Our target is the CUB domain of the Caenorhabditis elegans zinc metalloproteinase nas-29: CGGYLNAEETTRRFDITIRQSTTTRSKTCVYHIKAPEGKRIIIDILKIDSKCIEGCWQDGLELKMKKDFRPVGYRFCCPESSRRKVISEGNMVPFMVFSKEHDFSVSFEYSFVST

Our starting design is an 89-residue minibinder: GLTEEDFELIFKTAFDASEKLYKNGKKKAYKKAAKIIQKLQEAYFEDDDYKKFVKYAKKLLRLLLKEKELKDMMKSKEMKRLYKKVMRQ

Backbone model:
Amino acid sequence: CGGYLNAEETTRRFDITIRQSTTTRSKTCVYHIKAPEGKRIIIDILKIDSKCIEGCWQDGLELKMKKDFRPVGYRFCCPESSRRKVISEGNMVPFMVFSKEHDFSVSFEYSFVST
Amino acid sequence: GLTEEDFELIFKTAFDASEKLYKNGKKKAYKKAAKIIQKLQEAYFEDDDYKKFVKYAKKLLRLLLKEKELKDMMKSKEMKRLYKKVMRQ
């Protein structure tokens, strides 16, 4: 899992399911959404299927929306995060999808806009 | 003031604290830790509000001192230094 996604002016969709198996350890999948220089990325979270443990330490989607990636990102892990829209500061958004014990799935749409 | 490395440590500490409290059945303290995480995220990502961030960082550190299950988290030299730095803000 993991990789690079190119944002476009038209909306693109991302879906992932982390499934646990009999040999399962905690899983983390890291992606980067890229847009052309001078563009910002809009992300619209469509659906989260999770255990919804407050504080999002067990599972979630973490989006690094700021230009400085060093701190952690903003975590979303509960159904009330659905239809949440966020916009990046720059033209790249590192994100991770993680789960320690349970299946986790998330769907979101993404596109770029001018600053 | 606080550096980006300090921000990272505060967040990581908050997530670890919430996990430890949850796993030890400390439901009231766990919910408090989860709310602190939410407020730190709001302050840092949405509000760009340093004073709000420091307010909730202080609440986190006080929670670490209050809860027996989190006692070990304050033992390291790194965390003791962070505590002093945050409380001076």

Two binder helices cover the site. The first runs from the target's Asp68, Arg70, Pro71 and Val72 to its Ile53 and Trp57, all in loops. The second passes the target's Glu54 and reaches Lys66 and the strand carrying Tyr74 and Arg75. Every structure and every change in binding here is computed, with nothing measured at the bench. We compare each design with the parent sequence, meaning the best one so far.

We begin with Q41F, in the second helix, and predicted binding worsens sharply. The binder's Gln41 lies against the target's Tyr74 and hydrogen-bonds to the backbone of Arg75. With phenylalanine, no reliable bound arrangement emerges. Its side chain cannot form that hydrogen bond, which may be the difficulty.

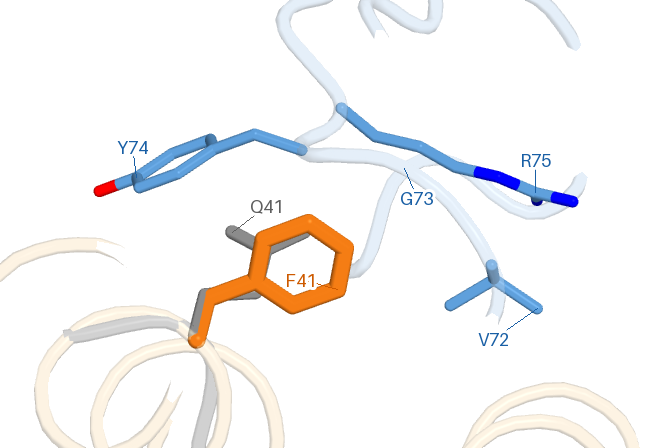
Q41F is laid onto the parent's pose near target Tyr74 and Arg75, with the old side chain gray, the new one orange and target residues blue. Dashes in these pictures mark polar contacts in a single prediction; a bond that most other predictions lack is treated as absent in the text.

Should F45M be adopted, the target is expected to be held far more weakly. The binder's Phe45, a turn further along, rests on the target's Lys66, Gly73 and Tyr74. Methionine leaves the binder's placement uncertain, suggesting that a flexible hydrophobic chain is a poor stand-in for a flat ring.

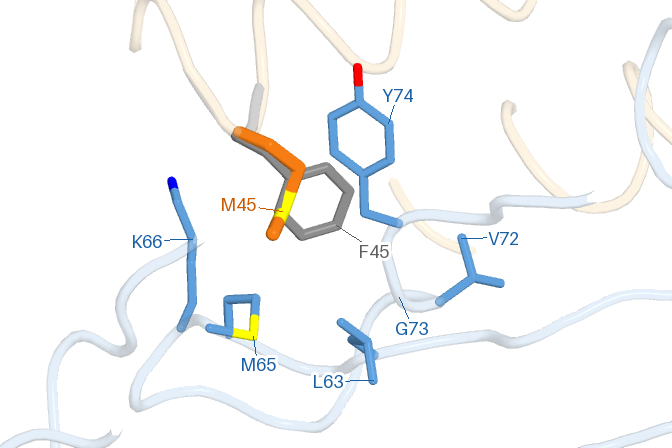
F45M is overlaid on the parent's pose beside target Lys66, Gly73 and Tyr74.

Applied next door, Y44Q is predicted to be highly detrimental to binding. The binder's Tyr44 touches the target's Lys66 and Pro71, and its backbone hydrogen-bonds to Lys66. Glutamine offers the same backbone, yet no dependable complex results, so the aromatic side chain probably matters.

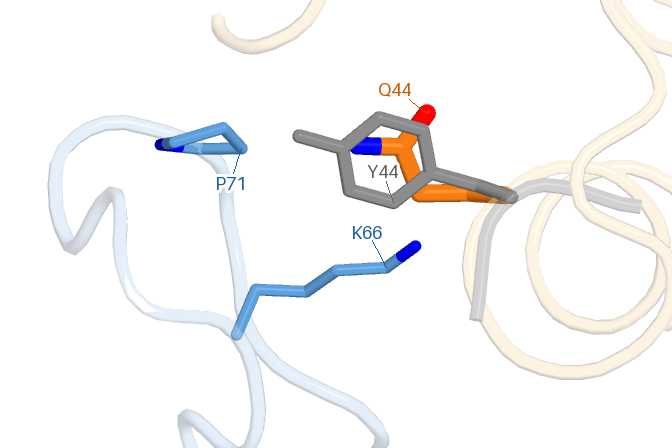
Y44Q is shown with target Lys66 and Pro71.

As a result of Y22L, much of the predicted affinity is lost. Tyr22, late in the binder's first helix, sits against the target's Ile53 and Trp57. The smaller leucine may cover that hydrophobic patch less well, though this model is too uncertain to show its contacts.

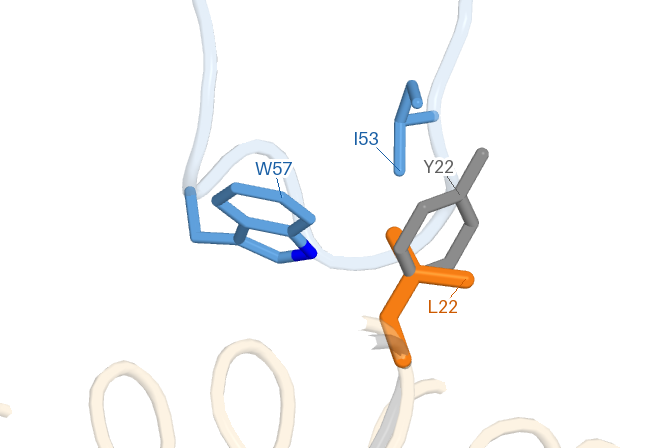
Y22L is placed on the parent's pose next to target Ile53 and Trp57.

Binding after Q41Y is predicted to deteriorate severely. The binder again has no trustworthy position on the target. Tyrosine does carry a hydroxyl, but its bulky ring presumably cannot present that group to the backbone of target Arg75 as glutamine presents its amide.

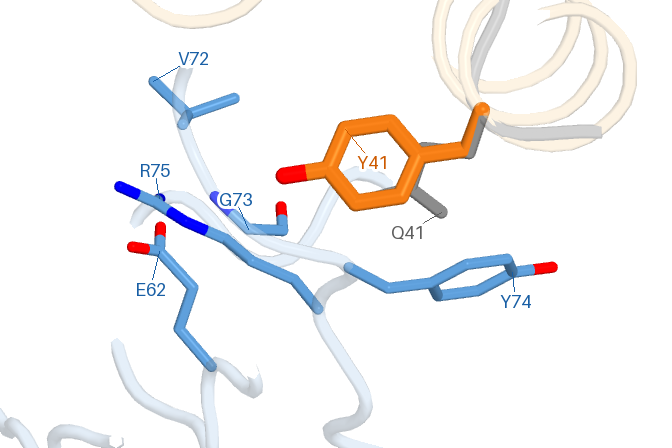
Q41Y is superimposed on the parent's pose near target Tyr74 and Arg75.

We turn to F45T, and modelled binding worsens. Threonine keeps the contact with the target's Tyr74 but gives up Lys66 and Gly73, probably for lack of reach. Elsewhere, the binder's Phe15 picks up target Gly55. The contacts do not explain why threonine costs less than methionine.

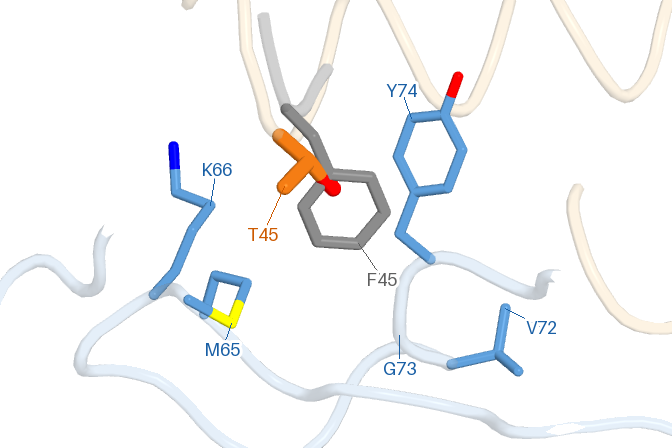
F45T appears with target Lys66, Gly73 and Tyr74.

With F15I in place, the target is expected to be held more tightly. Phe15, midway along the binder's first helix, touches the target's Val72 and Arg75. Isoleucine keeps both and adds Trp57, although binder Ile37 loses target Gly55. A compact, branched side chain may fit this space better. This design becomes the parent sequence.

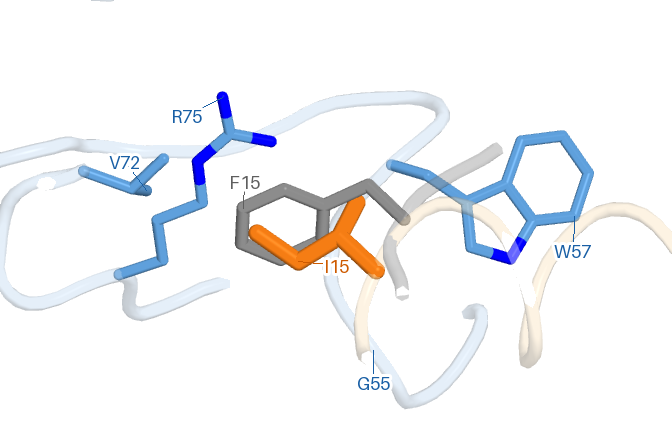
F15I is shown among target Trp57, Val72 and Arg75.

Applied to this parent, F45E is predicted to be very damaging to binding. The binder's Phe45 now touches the target's Met65 as well as Lys66, Gly73 and Tyr74, whereas the glutamate design cannot be placed with confidence. Putting a charge where a ring was packed is likely to be costly.

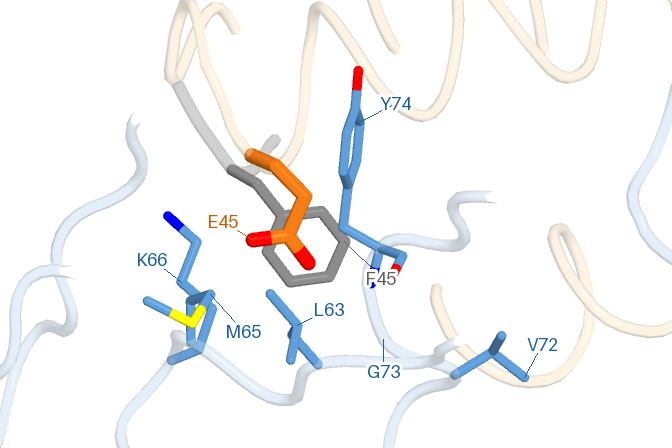
F45E is seen beside target Met65, Lys66, Gly73 and Tyr74.

As a result of E46Y, computed affinity falls steeply. Glu46, at the end of the binder's second helix, lies against the target's Tyr74, hydrogen-bonds to it and forms a salt bridge with Arg84. Tyrosine touches Tyr74 and Val86 but makes neither polar interaction, a likely reason for the fall. Among other shifts, binder Lys31 loses its salt bridge to target Glu54.

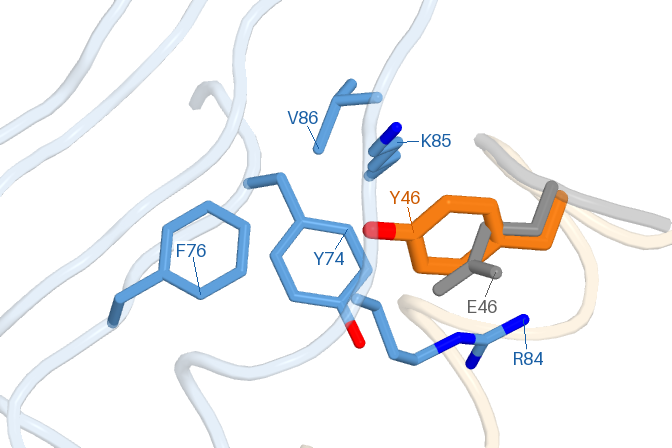
E46Y is drawn with target Tyr74, Arg84 and Val86.

Binding after E8N is predicted to improve. Glu8, in the binder's first helix, rests against the target's Arg70 and Pro71. Asparagine keeps Pro71 and hydrogen-bonds to the backbone of Val72, plausibly because its amide can donate a hydrogen where a carboxylate cannot. Binder Lys12 also replaces Ile15 against target Val72, while binder Glu5 loses its salt bridge to Arg70. We carry E8N forward with F15I.

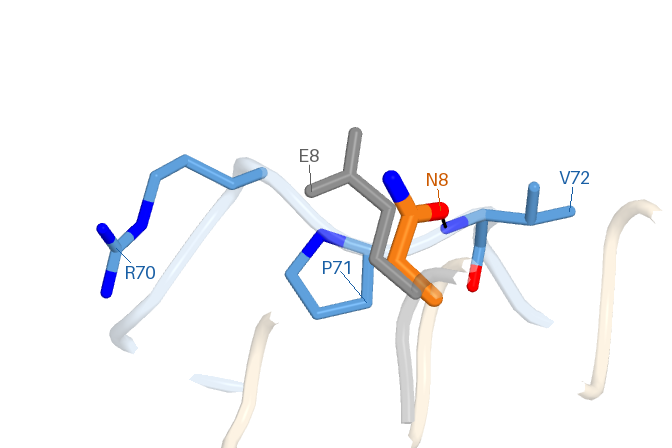
E8N is shown alongside target Arg70, Pro71 and Val72.

Now consider the reversal I15F, for which predicted binding worsens. Isoleucine here touches the target's Trp57 and Arg75, and phenylalanine trades Trp57 for Val72. In both backgrounds, then, the preferred residue is the one that meets the tryptophan.

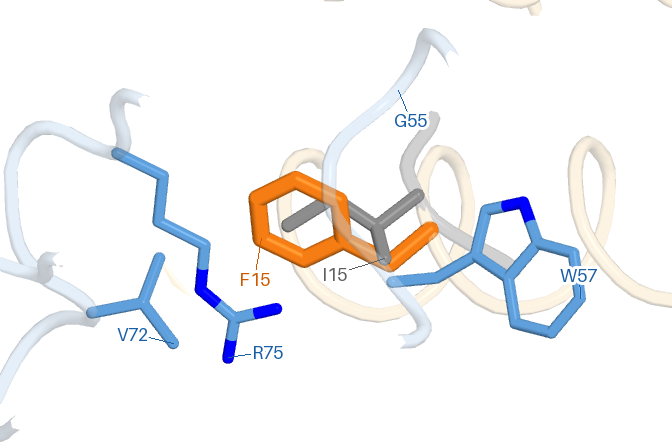
I15F appears among target Trp57, Val72 and Arg75.

Should A34F be adopted, the modelled hold on the target is far weaker. Ala34, in the binder's second helix, sits against the target's Glu54. Phenylalanine does too, and binder Ser18 gains a hydrogen bond to the Glu54 backbone. The contacts give no clear cause, though a large ring may crowd this loop.

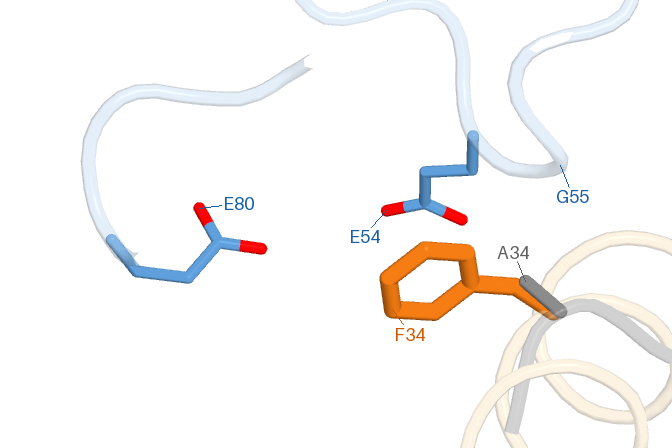
A34F is pictured with target Glu54, Gly55 and Glu80.

Applied to the current parent sequence, F45M is predicted to be strongly detrimental to binding. Phenylalanine's packing against the target's Met65, Lys66, Gly73 and Tyr74 gives way to an unreliable complex. The gains in the first helix apparently cannot make up for losing this ring.

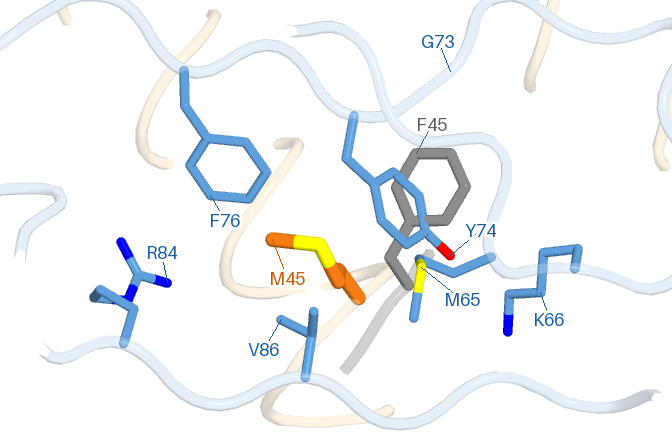
F45M is drawn near target Met65, Lys66, Gly73 and Tyr74.

As a result of E4I, predicted affinity is gained. Glu4, near the start of the binder's first helix, puts a negative charge beside the target's Asp68. Isoleucine touches both Asp68 and Pro71, and the salt bridge from binder Glu5 to target Arg70 returns. Less repulsion and more packing may both contribute. E4I joins the parent sequence.

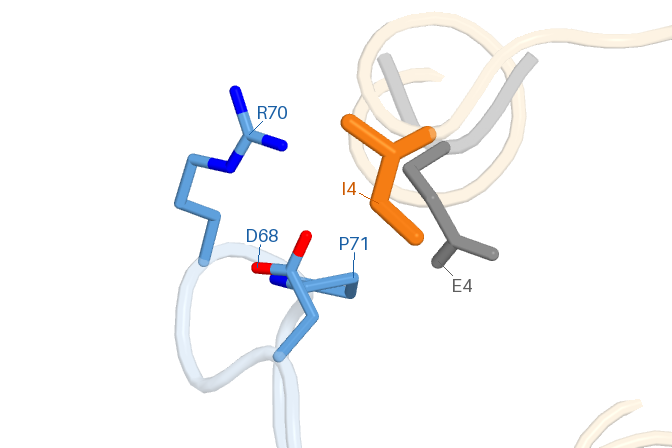
E4I is shown beside target Asp68, Arg70 and Pro71.

Binding after the reversal N8E is expected to deteriorate. Glutamate touches the target's Arg70 and Pro71 but gives up the hydrogen bond to the Val72 backbone. Binder Ile15 and Ile37 regain target Val72 and Gly55, respectively, so that bond seems to be worth more than the extra packing.

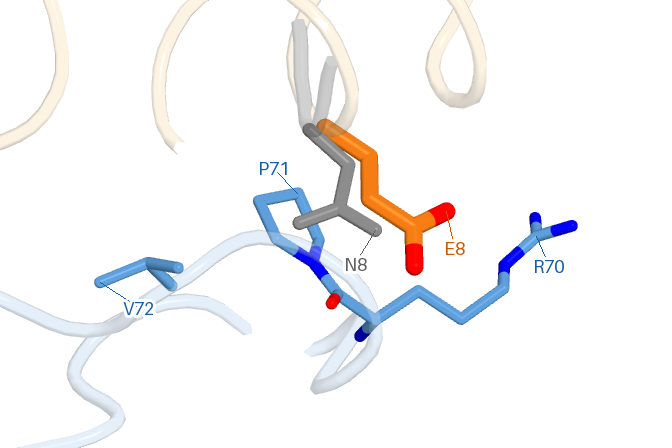
N8E appears with target Arg70, Pro71 and Val72.

Next comes Y44E, and computed binding worsens greatly. Like tyrosine, glutamate touches the target's Lys66 and hydrogen-bonds to it through the binder's backbone. However, Asp48, in a binder loop, loses its salt bridge to that lysine. Together with Y44Q, this suggests that the ring helps organize this end of the interface.

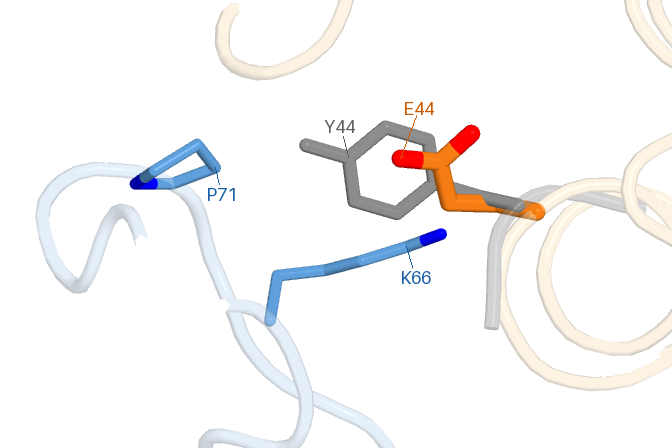
Y44E is seen next to target Lys66 and Pro71.

If we adopt F45E in this background, the target is predicted to be held much more weakly. Glutamate keeps the target's Tyr74 and hydrogen-bonds to the Met65 backbone, but loses Lys66 and Gly73. Binder Glu46 also loses its hydrogen bond to Tyr74. New packing elsewhere, by binder Phe11, Ile37 and Tyr44, apparently does not compensate.

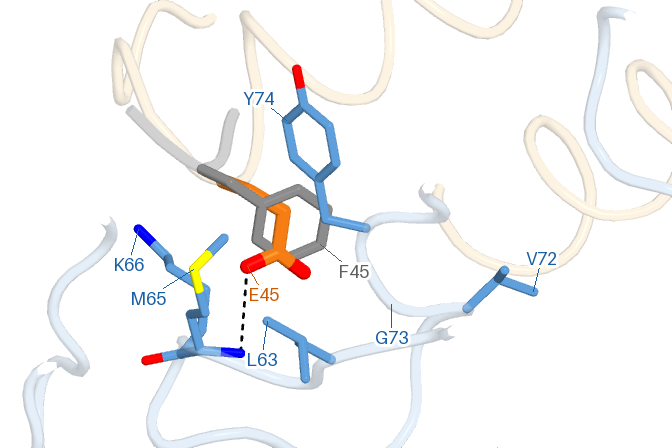
F45E is pictured among target Met65, Lys66, Gly73 and Tyr74.

Applied to this parent sequence, Y22L is predicted to be detrimental to binding, though less so than before. Leucine keeps the target's Trp57 but loses Ile53, while binder Ser18 gains a hydrogen bond to the backbone of target Glu54. Tyrosine's advantage probably lies in spanning the whole hydrophobic patch.

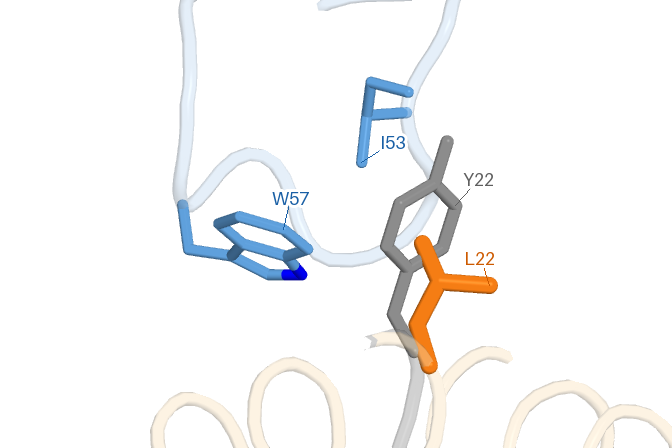
Y22L is shown with target Ile53 and Trp57.

As a result of K31R, modelled affinity is lost. Lys31, early in the binder's second helix, forms a salt bridge with the target's Glu54. Arginine only grazes that residue, although binder Ile37 regains target Gly55. The charge is unchanged, so the geometry of the pairing seems to count.

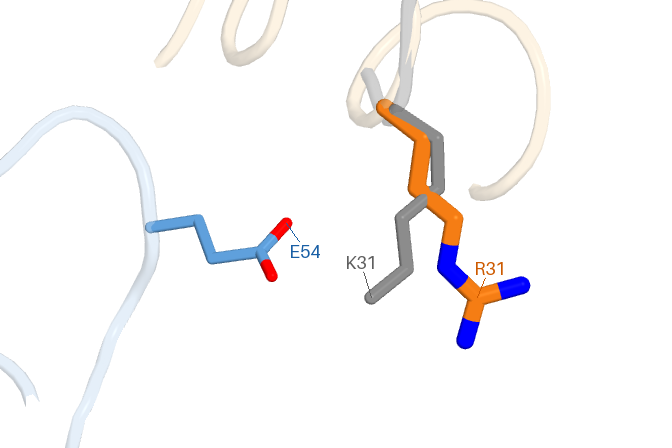
K31R is drawn beside target Glu54.

The best design of the series therefore carries E4I, E8N and F15I. Its interface is modelled with confidence, and its predicted binding is far better than that of the starting design.

Here is its sequence: GLTIEDFNLIFKTAIDASEKLYKNGKKKAYKKAAKIIQKLQEAYFEDDDYKKFVKYAKKLLRLLLKEKELKDMMKSKEMKRLYKKVMRQ

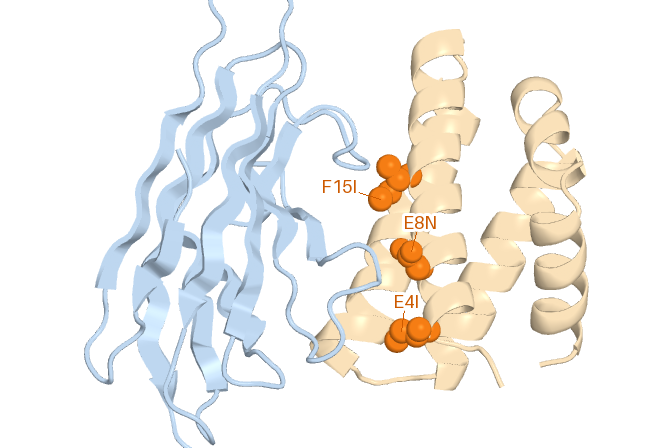
The whole final complex has the target in pale blue and the binder in pale orange, with the side chains from E4I, E8N and F15I as orange spheres.

So what does this target want from a binder? Along the first helix, the predictions favor isoleucine at position 4, beside the target's Asp68 and Pro71, and asparagine at 8, where an amide can reach the backbone of target Val72. Glutamate does less well at both. They favor isoleucine over phenylalanine at 15, against target Trp57, and tyrosine over leucine at 22, bridging target Ile53 and Trp57.

Along the second helix, they favor lysine at 31 and a small alanine at 34, both facing the target's Glu54. Glutamine at 41 supplies a hydrogen bond to the backbone of target Arg75. The binder's aromatic Tyr44 and Phe45 together cover the surface around target Lys66, Gly73 and Tyr74, and glutamate at 46 pairs with target Tyr74 and Arg84.

The predictions argue against aromatic rings at 34, 41 and 46, against glutamine or glutamate at 44, and against methionine, threonine or glutamate at 45. Even arginine for lysine at 31 is disfavored, so matching the target's charge appears to help most when the side chain also has the shape to meet its partner.